A binder for a ribosomal protein faces a mixed chemical problem: the surface is rich in arginine and lysine, yet also exposes tyrosines and aliphatic side chains, so charges and polar groups need partners while greasy patches need cover. Here the target is the bacterial large ribosomal subunit protein uL18, and the binder is a 69-residue miniprotein with two helices. Every verdict on binding comes from a computed assessment of a predicted structure, and neither is measured.

Target sequence: MFSRKSNSRSRSKIRIRKKISGTTDKPRLTVYRSLNNVYAQLIDDSTGKTIAAASSLSKELAESLKNQKGKISKSKLVGNLIAKKAKEKNIEVVVFDRNGYRYHGRIQAIAEGAREGGLKF

Starting binder: GEEDLPAGERPTLEEAIRAYRRAREQYRALRAGRLRLESEEDERIGRIMVADLRRMLAEVALREWLENQ

Structure prediction before any mutation:
């Protein structure tokens, strides 16, 4: 009785999250945000390989980013880019992994840009 | 800095730790699988991402420590 209560108390502050996983046919689109940048990765968890990546620091976006005001619109371009790279590899359907972030702001913008670019999730 | 973030995106310490840990683990798995030469830019971005998130964690940890003095 007391050991159950003690064990419960010792674990009460740790949330165990269900792992979102991707496959070769339906890879995982995951996102990160820092203070200044955003990152998107397309990952095949069965092989541990990153299929494609895009970020606000990607060379492919350097000119397009000059025309953008603010981090939200830049994040949408990152979404467009990761979707373009996915299509070049014949990937259309992905599993979106918010990586623990709320679906708003820069994260929402990446997802919207990716859908605009043709990714389904 | 943090004052330039969109509304509601100020990181907590827990968020910063989680982001860095996940990025580092993903980068470690990527290296184990070897990158193809055509993805050199993607590898560069992955390295930069891990360093960027580590820097953010350090900044957030300092902020949290100072706010709790």
């Amino acid at each position: 009785m007391f050991s159950r209560k003690s064990n419960s108390r010792s674990r009460s502050k740790i949330r165990i999250r269900k792992k979102i996983s991707g496959t070769t046919d339906k890879p995982r689109l995951t996102v990160y945000r820092s203070l200044n940048n955003v990152y998107a990765q397309l990952i095949d968890d069965s092989t541990g390989k990153t299929i494609a990546a895009a970020s606000s620091l990607s060379k492919e976006l350097a000119e397009s980013l000059k025309n953008q005001k603010g981090k939200i619109s830049k994040s949408k371009l990152v979404g467009n880019l990761i979707a373009k790279k996915a299509k070049e590899k014949n990937i259309e359907v992905v599993v979106f992994d918010r990586n623990g972030y709320r679906y708003h702001g820069r994260i929402q913008a990446i997802a919207e840009g990716a859908r605009e670019g043709g990714l389904k999730f | 800095g943090e004052e330039d973030l969109p509304a509601g995106e100020r990181p907590t310490l827990e968020e910063a730790i989680r982001a860095y840990r996940r990025a580092r683990e993903q980068y470690r798995a990527l290296r184990a699988g070897r990158l193809r030469l055509e993805s050199e830019e993607d590898e560069r971005i992955g390295r930069i991402m891990v360093a960027d998130l580590r820097r953010m964690l350090a900044e957030v940890a300092l902020r949290e420590w100072l706010e709790n003095q």

The binder's N-terminal loop lies against the target's Arg33, Leu35 and Arg106, while its helices cover the region around the target's Tyr32 and Tyr39. Each step mutates the current lead and is compared with it.

The first step changes glycine 46 to leucine, and the modelled interface improves. This position in the second helix has no steady contact as glycine, and leucine only grazes the target's Gln41. Nearby, binder Gln26 gains a hydrogen bond to Gln41, and binder Arg36 pairs its backbone with target Gly48. Leucine favors helices more than glycine does, so it may steady the fold. This variant becomes the current lead.

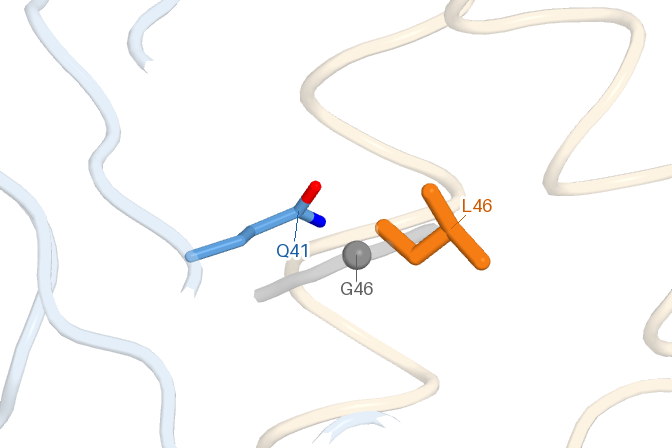
Glycine 46 to leucine near target Gln41, with the old side chain gray, the new one orange and target residues blue. In every panel, a dashed line is a polar contact in that particular model; a bond that most other predictions lack is treated as absent in the text.

Changing aspartate 52 to glycine brings a large predicted loss. From the second helix, the carboxylate hydrogen bonds to the target's Ser34, Asn37 and Tyr39. With glycine, the binder can no longer be placed with confidence. Aspartate probably anchors the helix in this polar cluster, although glycine may also loosen the helix itself.

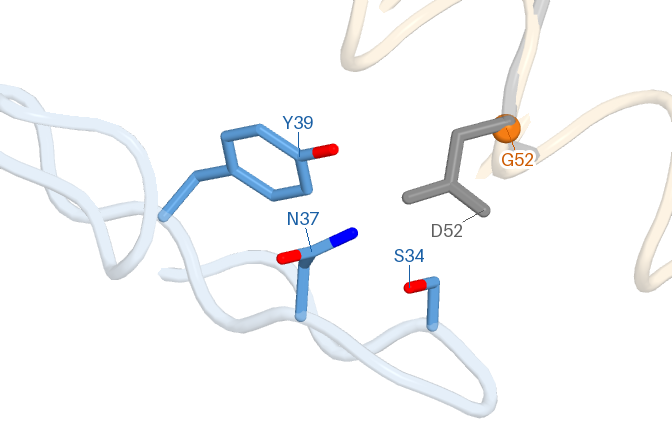
Aspartate 52 to glycine, overlaid on the earlier pose, with target Ser34, Asn37 and Tyr39.

With alanine 23 changed to arginine, the design ranks far worse. Alanine in the first helix rests against target Tyr32. Arginine keeps that contact and adds hydrogen bonds to Tyr32 and target Gln41, but binder Arg22 loses its contacts with target Tyr32 and Asp97. The long, charged side chain seems to disturb its neighbors at a cost that the new bonds cannot repay.

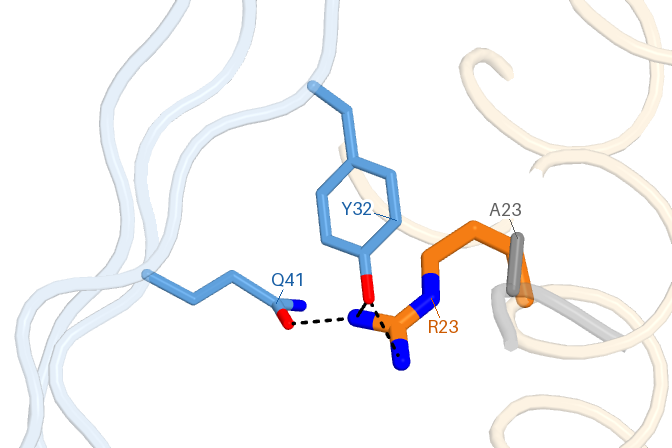
Alanine 23 to arginine beside target Tyr32 and Gln41.

Mutating glutamate 38 to valine leaves the prediction about level. In the loop between the helices, salt bridges to target Lys49 and Lys89 give way to nonpolar contact with target Ile51. Either the exchange is even or those bridges contribute little. A tie like this is not carried forward.

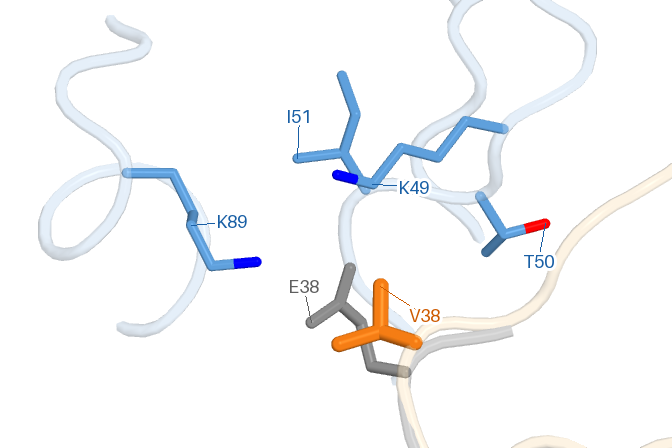
Glutamate 38 to valine among target Lys49, Thr50, Ile51 and Lys89.

Next come leucine 5 to tryptophan and glutamate 38 to alanine, and the modelled interface deteriorates. Leucine lies against target Leu35, whereas tryptophan only brushes target Arg106, and binder Glu9 loses its salt bridge to target Arg33. Ala38 also gives up the lysine bridges. Since valine at 38 is tolerated, suspicion falls on the bulky tryptophan, but neither mutation is tested alone.

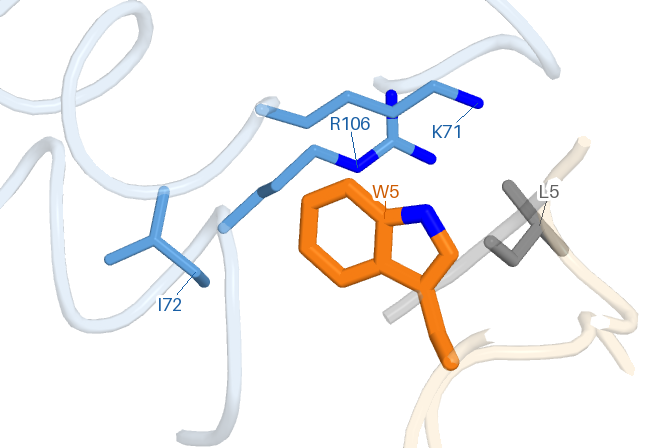
Leucine 5 to tryptophan near target Lys71, Ile72 and Arg106, with the old binder overlaid on the new pose.

Shortening glutamate 64 to aspartate makes no clear difference to the ranking. Late in the second helix, neither acid makes steady contact with the target.

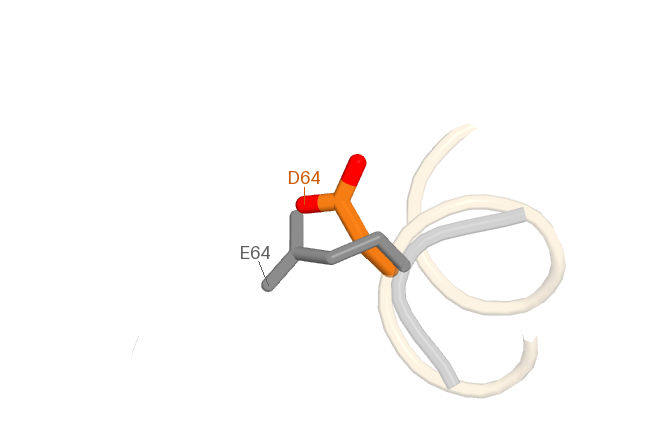
Glutamate 64 to aspartate, with no target residue close enough to show.

The pairing of aspartate 4 to threonine with glutamate 15 to alanine scores below the current lead. Thr4 still hydrogen bonds to target Lys71, as the backbone of Asp4 does. Ala15, in the first helix, loses the glutamate's salt bridge to target Arg33 and its contact with target Tyr101. That is a plausible cause, though removing the acid at position 4 may matter too.

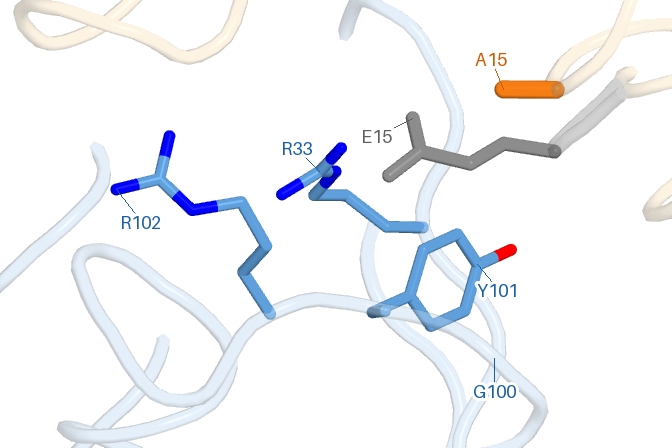
Glutamate 15 to alanine near target Arg33 and Tyr101.

When arginine 18 goes to asparagine, the ranking holds steady. The first-helix arginine touches target Gly100 but sits near the like charge of target Arg17, while asparagine just reaches target Arg15. Lost contact and relieved repulsion may roughly cancel.

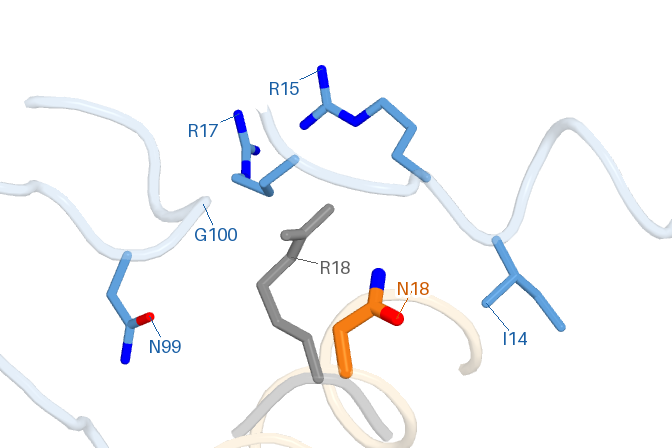
Arginine 18 to asparagine near target Arg15, Arg17 and Gly100.

Aspartate 4 to methionine gives a predicted loss. The backbone hydrogen bond to target Lys71 fades to a glancing contact, and binder Pro6 and Pro11 slip off target Lys71 and Leu35, respectively. Aspartate may help position the loop on this basic surface, which would also fit the earlier result with threonine.

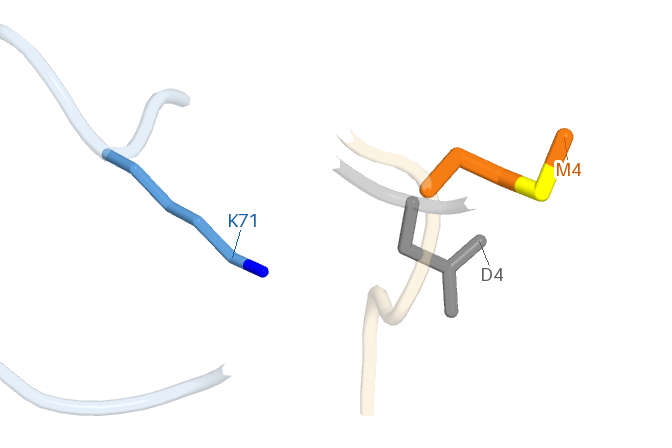
Aspartate 4 to methionine beside target Lys71.

Alanine 23 to serine ranks alongside the current lead. Serine sits against target Tyr32 just as alanine does. Set beside the arginine result, this suggests that the position accepts a little polarity provided the side chain stays small.

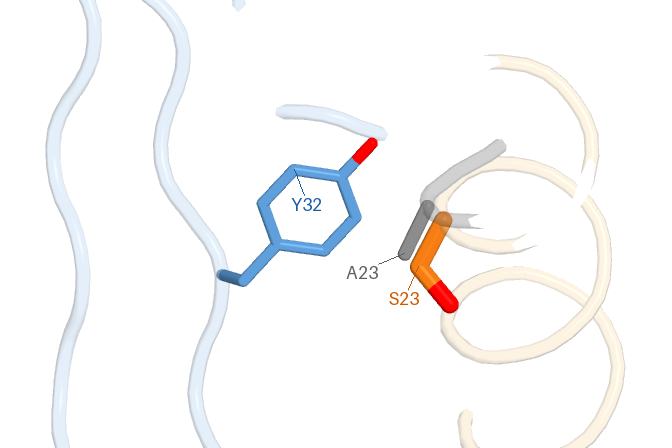
Alanine 23 to serine against target Tyr32.

Together, arginine 18 to glutamate and alanine 19 to phenylalanine rank worse. Glu18 finds no steady partner. Phe19 lies on target Gly100 and Tyr101, where alanine only skims Tyr101 and Tyr32, but binder Glu15 loses its salt bridge to target Arg33. The ring may crowd that pairing, although the two mutations cannot be separated.

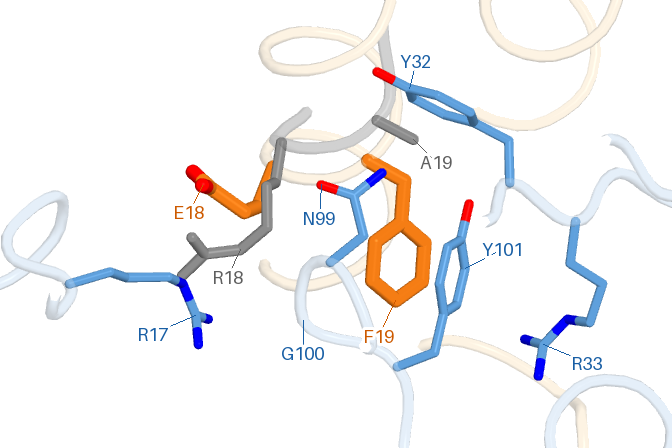
Arginine 18 to glutamate and alanine 19 to phenylalanine near target Arg17, Arg33, Gly100 and Tyr101.

Replacing arginine 36 with valine has a neutral predicted effect. This loop residue hydrogen bonds through its backbone to the backbones of target Gly48 and Thr50. Valine keeps those bonds, which likely explains the tolerance.

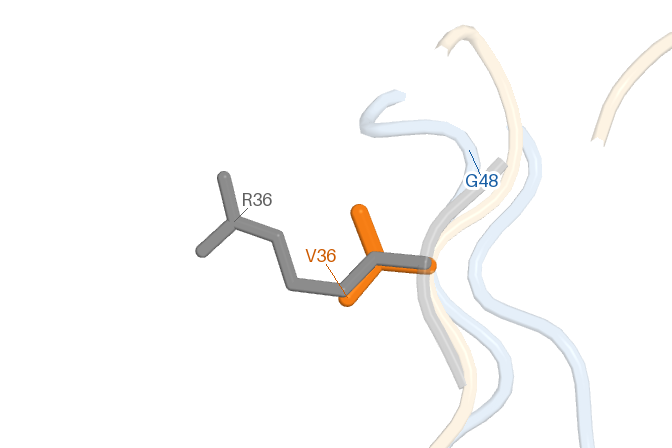
Arginine 36 to valine beside target Gly48.

After glutamate 9 to glutamine and proline 11 to tryptophan, the modelled interface deteriorates sharply. Glu9 forms salt bridges with target Arg33 and Arg106 and hydrogen bonds to the Arg106 backbone, whereas neutral glutamine holds no steady contact. Trp11 extends proline's contact with target Leu35 to Arg33 and Ser34, yet binder Leu5 and Pro6 lose packing contacts. Lost charge, added bulk or both could be dislodging the loop.

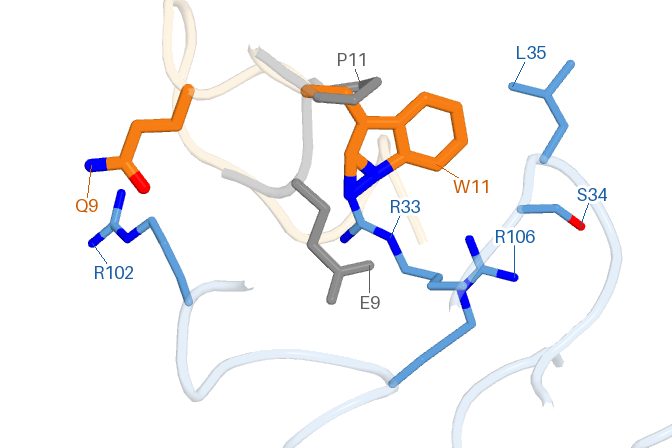
Glutamate 9 to glutamine and proline 11 to tryptophan near target Arg33, Leu35 and Arg106, with the old binder overlaid on the new pose.

Glutamate 14 to glutamine scores about even with the current lead. Neither side chain engages the target steadily, so this first-helix charge appears dispensable.

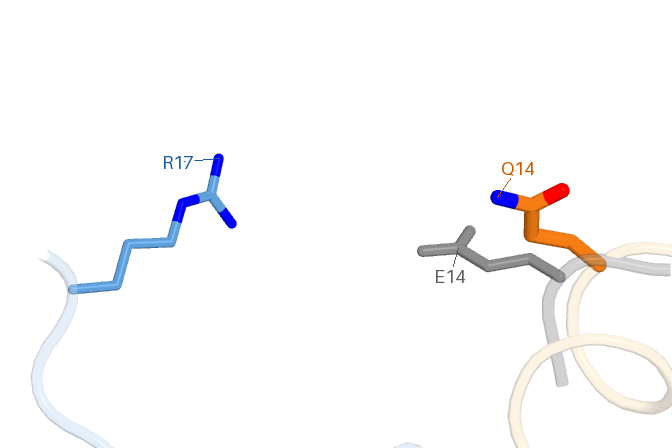
Glutamate 14 to glutamine near target Arg17.

Trimming alanine 7 to glycine makes the design rank worse. Alanine has only a faint contact with target His104, but without it binder Leu5 leaves target Leu35, and binder Pro6 leaves target Lys71 and Ile72. Glycine's flexibility probably makes the loop's bound shape harder to hold.

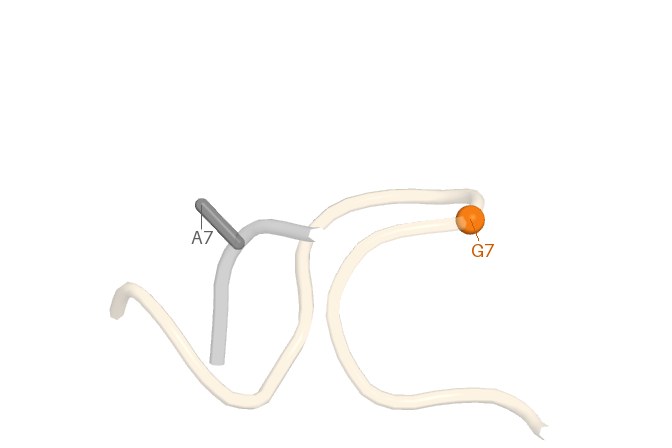
Alanine 7 to glycine, with the old binder overlaid on the new pose and no target residue close enough to show.

Combining leucine 37 to methionine with aspartate 42 to alanine yields a predicted gain. Methionine lies against target Thr50, as leucine does, and position 42 in the second helix loses a marginal contact with target Ala53. The gains appear in the connecting loop: binder Leu35 meets target Lys49, and binder Glu38 hydrogen bonds to Thr50 while giving up target Lys89. The loop seems to settle better along the target's strand, though neither mutation can take the credit alone. Both enter the current lead.

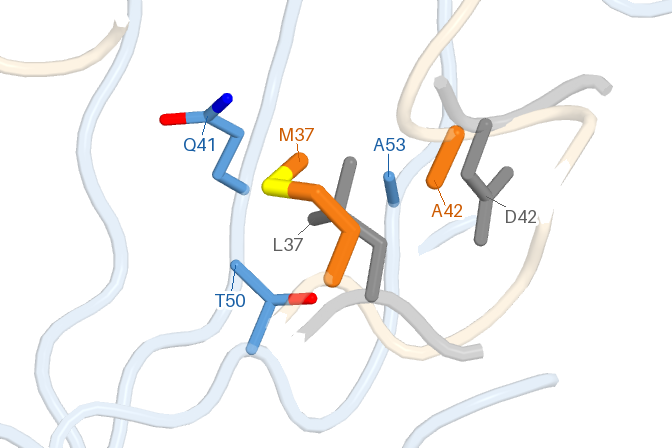
Leucine 37 to methionine and aspartate 42 to alanine near target Gln41, Thr50 and Ala53.

Switching the binder's leucine 35 to lysine leaves the ranking essentially unchanged. Its contact moves from target Lys49 to target Gly48, suggesting that this loop position does not need a hydrophobic residue.

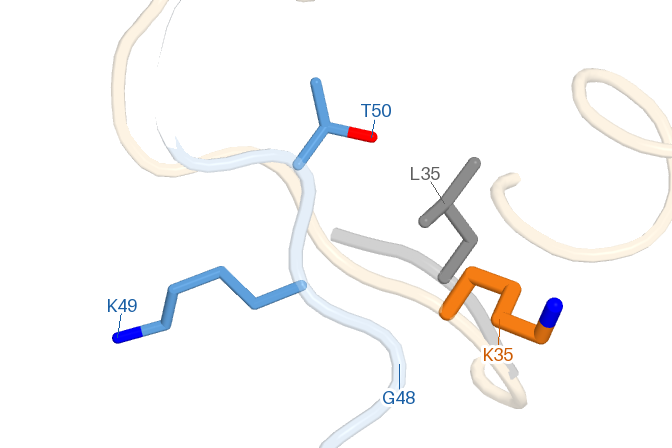
Binder leucine 35 to lysine near target Gly48, Lys49 and Thr50.

Glutamate 59 to glutamine produces neither a predicted gain nor a loss. Both only graze target Leu35 from the second helix, so the charge has little to do there.

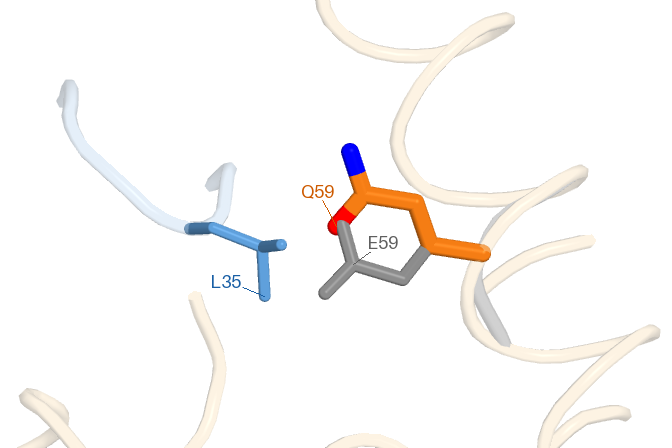
Glutamate 59 to glutamine near target Leu35.

With isoleucine 45 changed to valine, the modelled interface fares about the same. The shorter second-helix side chain keeps target Tyr39 and lets go of target Leu57, which appears to be the less important contact.

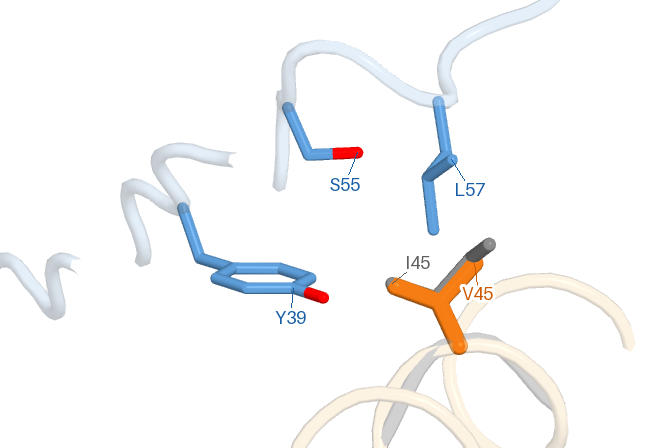
Isoleucine 45 to valine near target Tyr39 and Leu57.

The best design overall carries glycine 46 to leucine, leucine 37 to methionine and aspartate 42 to alanine. It ranks far better than the start, and its interface is predicted with confidence.

Final binder: GEEDLPAGERPTLEEAIRAYRRAREQYRALRAGRLRMESEEAERILRIMVADLRRMLAEVALREWLENQ

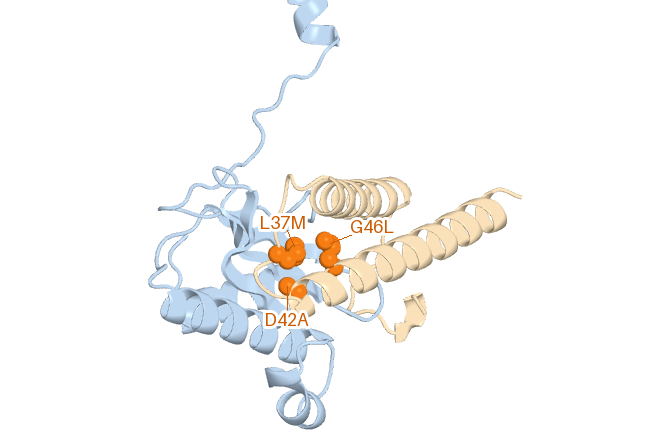
The final complex, with the target pale blue, the binder pale orange and the mutated side chains as orange spheres.

The predictions favor an aspartate at binder position 52 to meet target Ser34, Asn37 and Tyr39, and a small residue at 23 against target Tyr32. Less cleanly, since the evidence comes from paired mutations, they favor glutamates at 9 and 15 facing target Arg33, with Glu9 also reaching target Arg106. The N-terminal loop fares best with Asp4, Leu5, Ala7 and Pro11 intact. Binder Met49, Leu53 and Met56 supply nonpolar cover around target Tyr32, Tyr39 and Leu35, though they are never varied.

The modelled gains come from leucine at 46 and from methionine at 37 together with alanine at 42, alongside a connecting loop that pairs its backbone with target Gly48 and Thr50. Binder positions 14, 18, 35, 36, 38, 45, 59 and 64 tolerate the single mutations tried. What the predictions disfavor is glycine at 7 or 52, loss of the acids facing target Arg33, and bulky residues at 5, 11, 19 or 23, even where these add contacts of their own.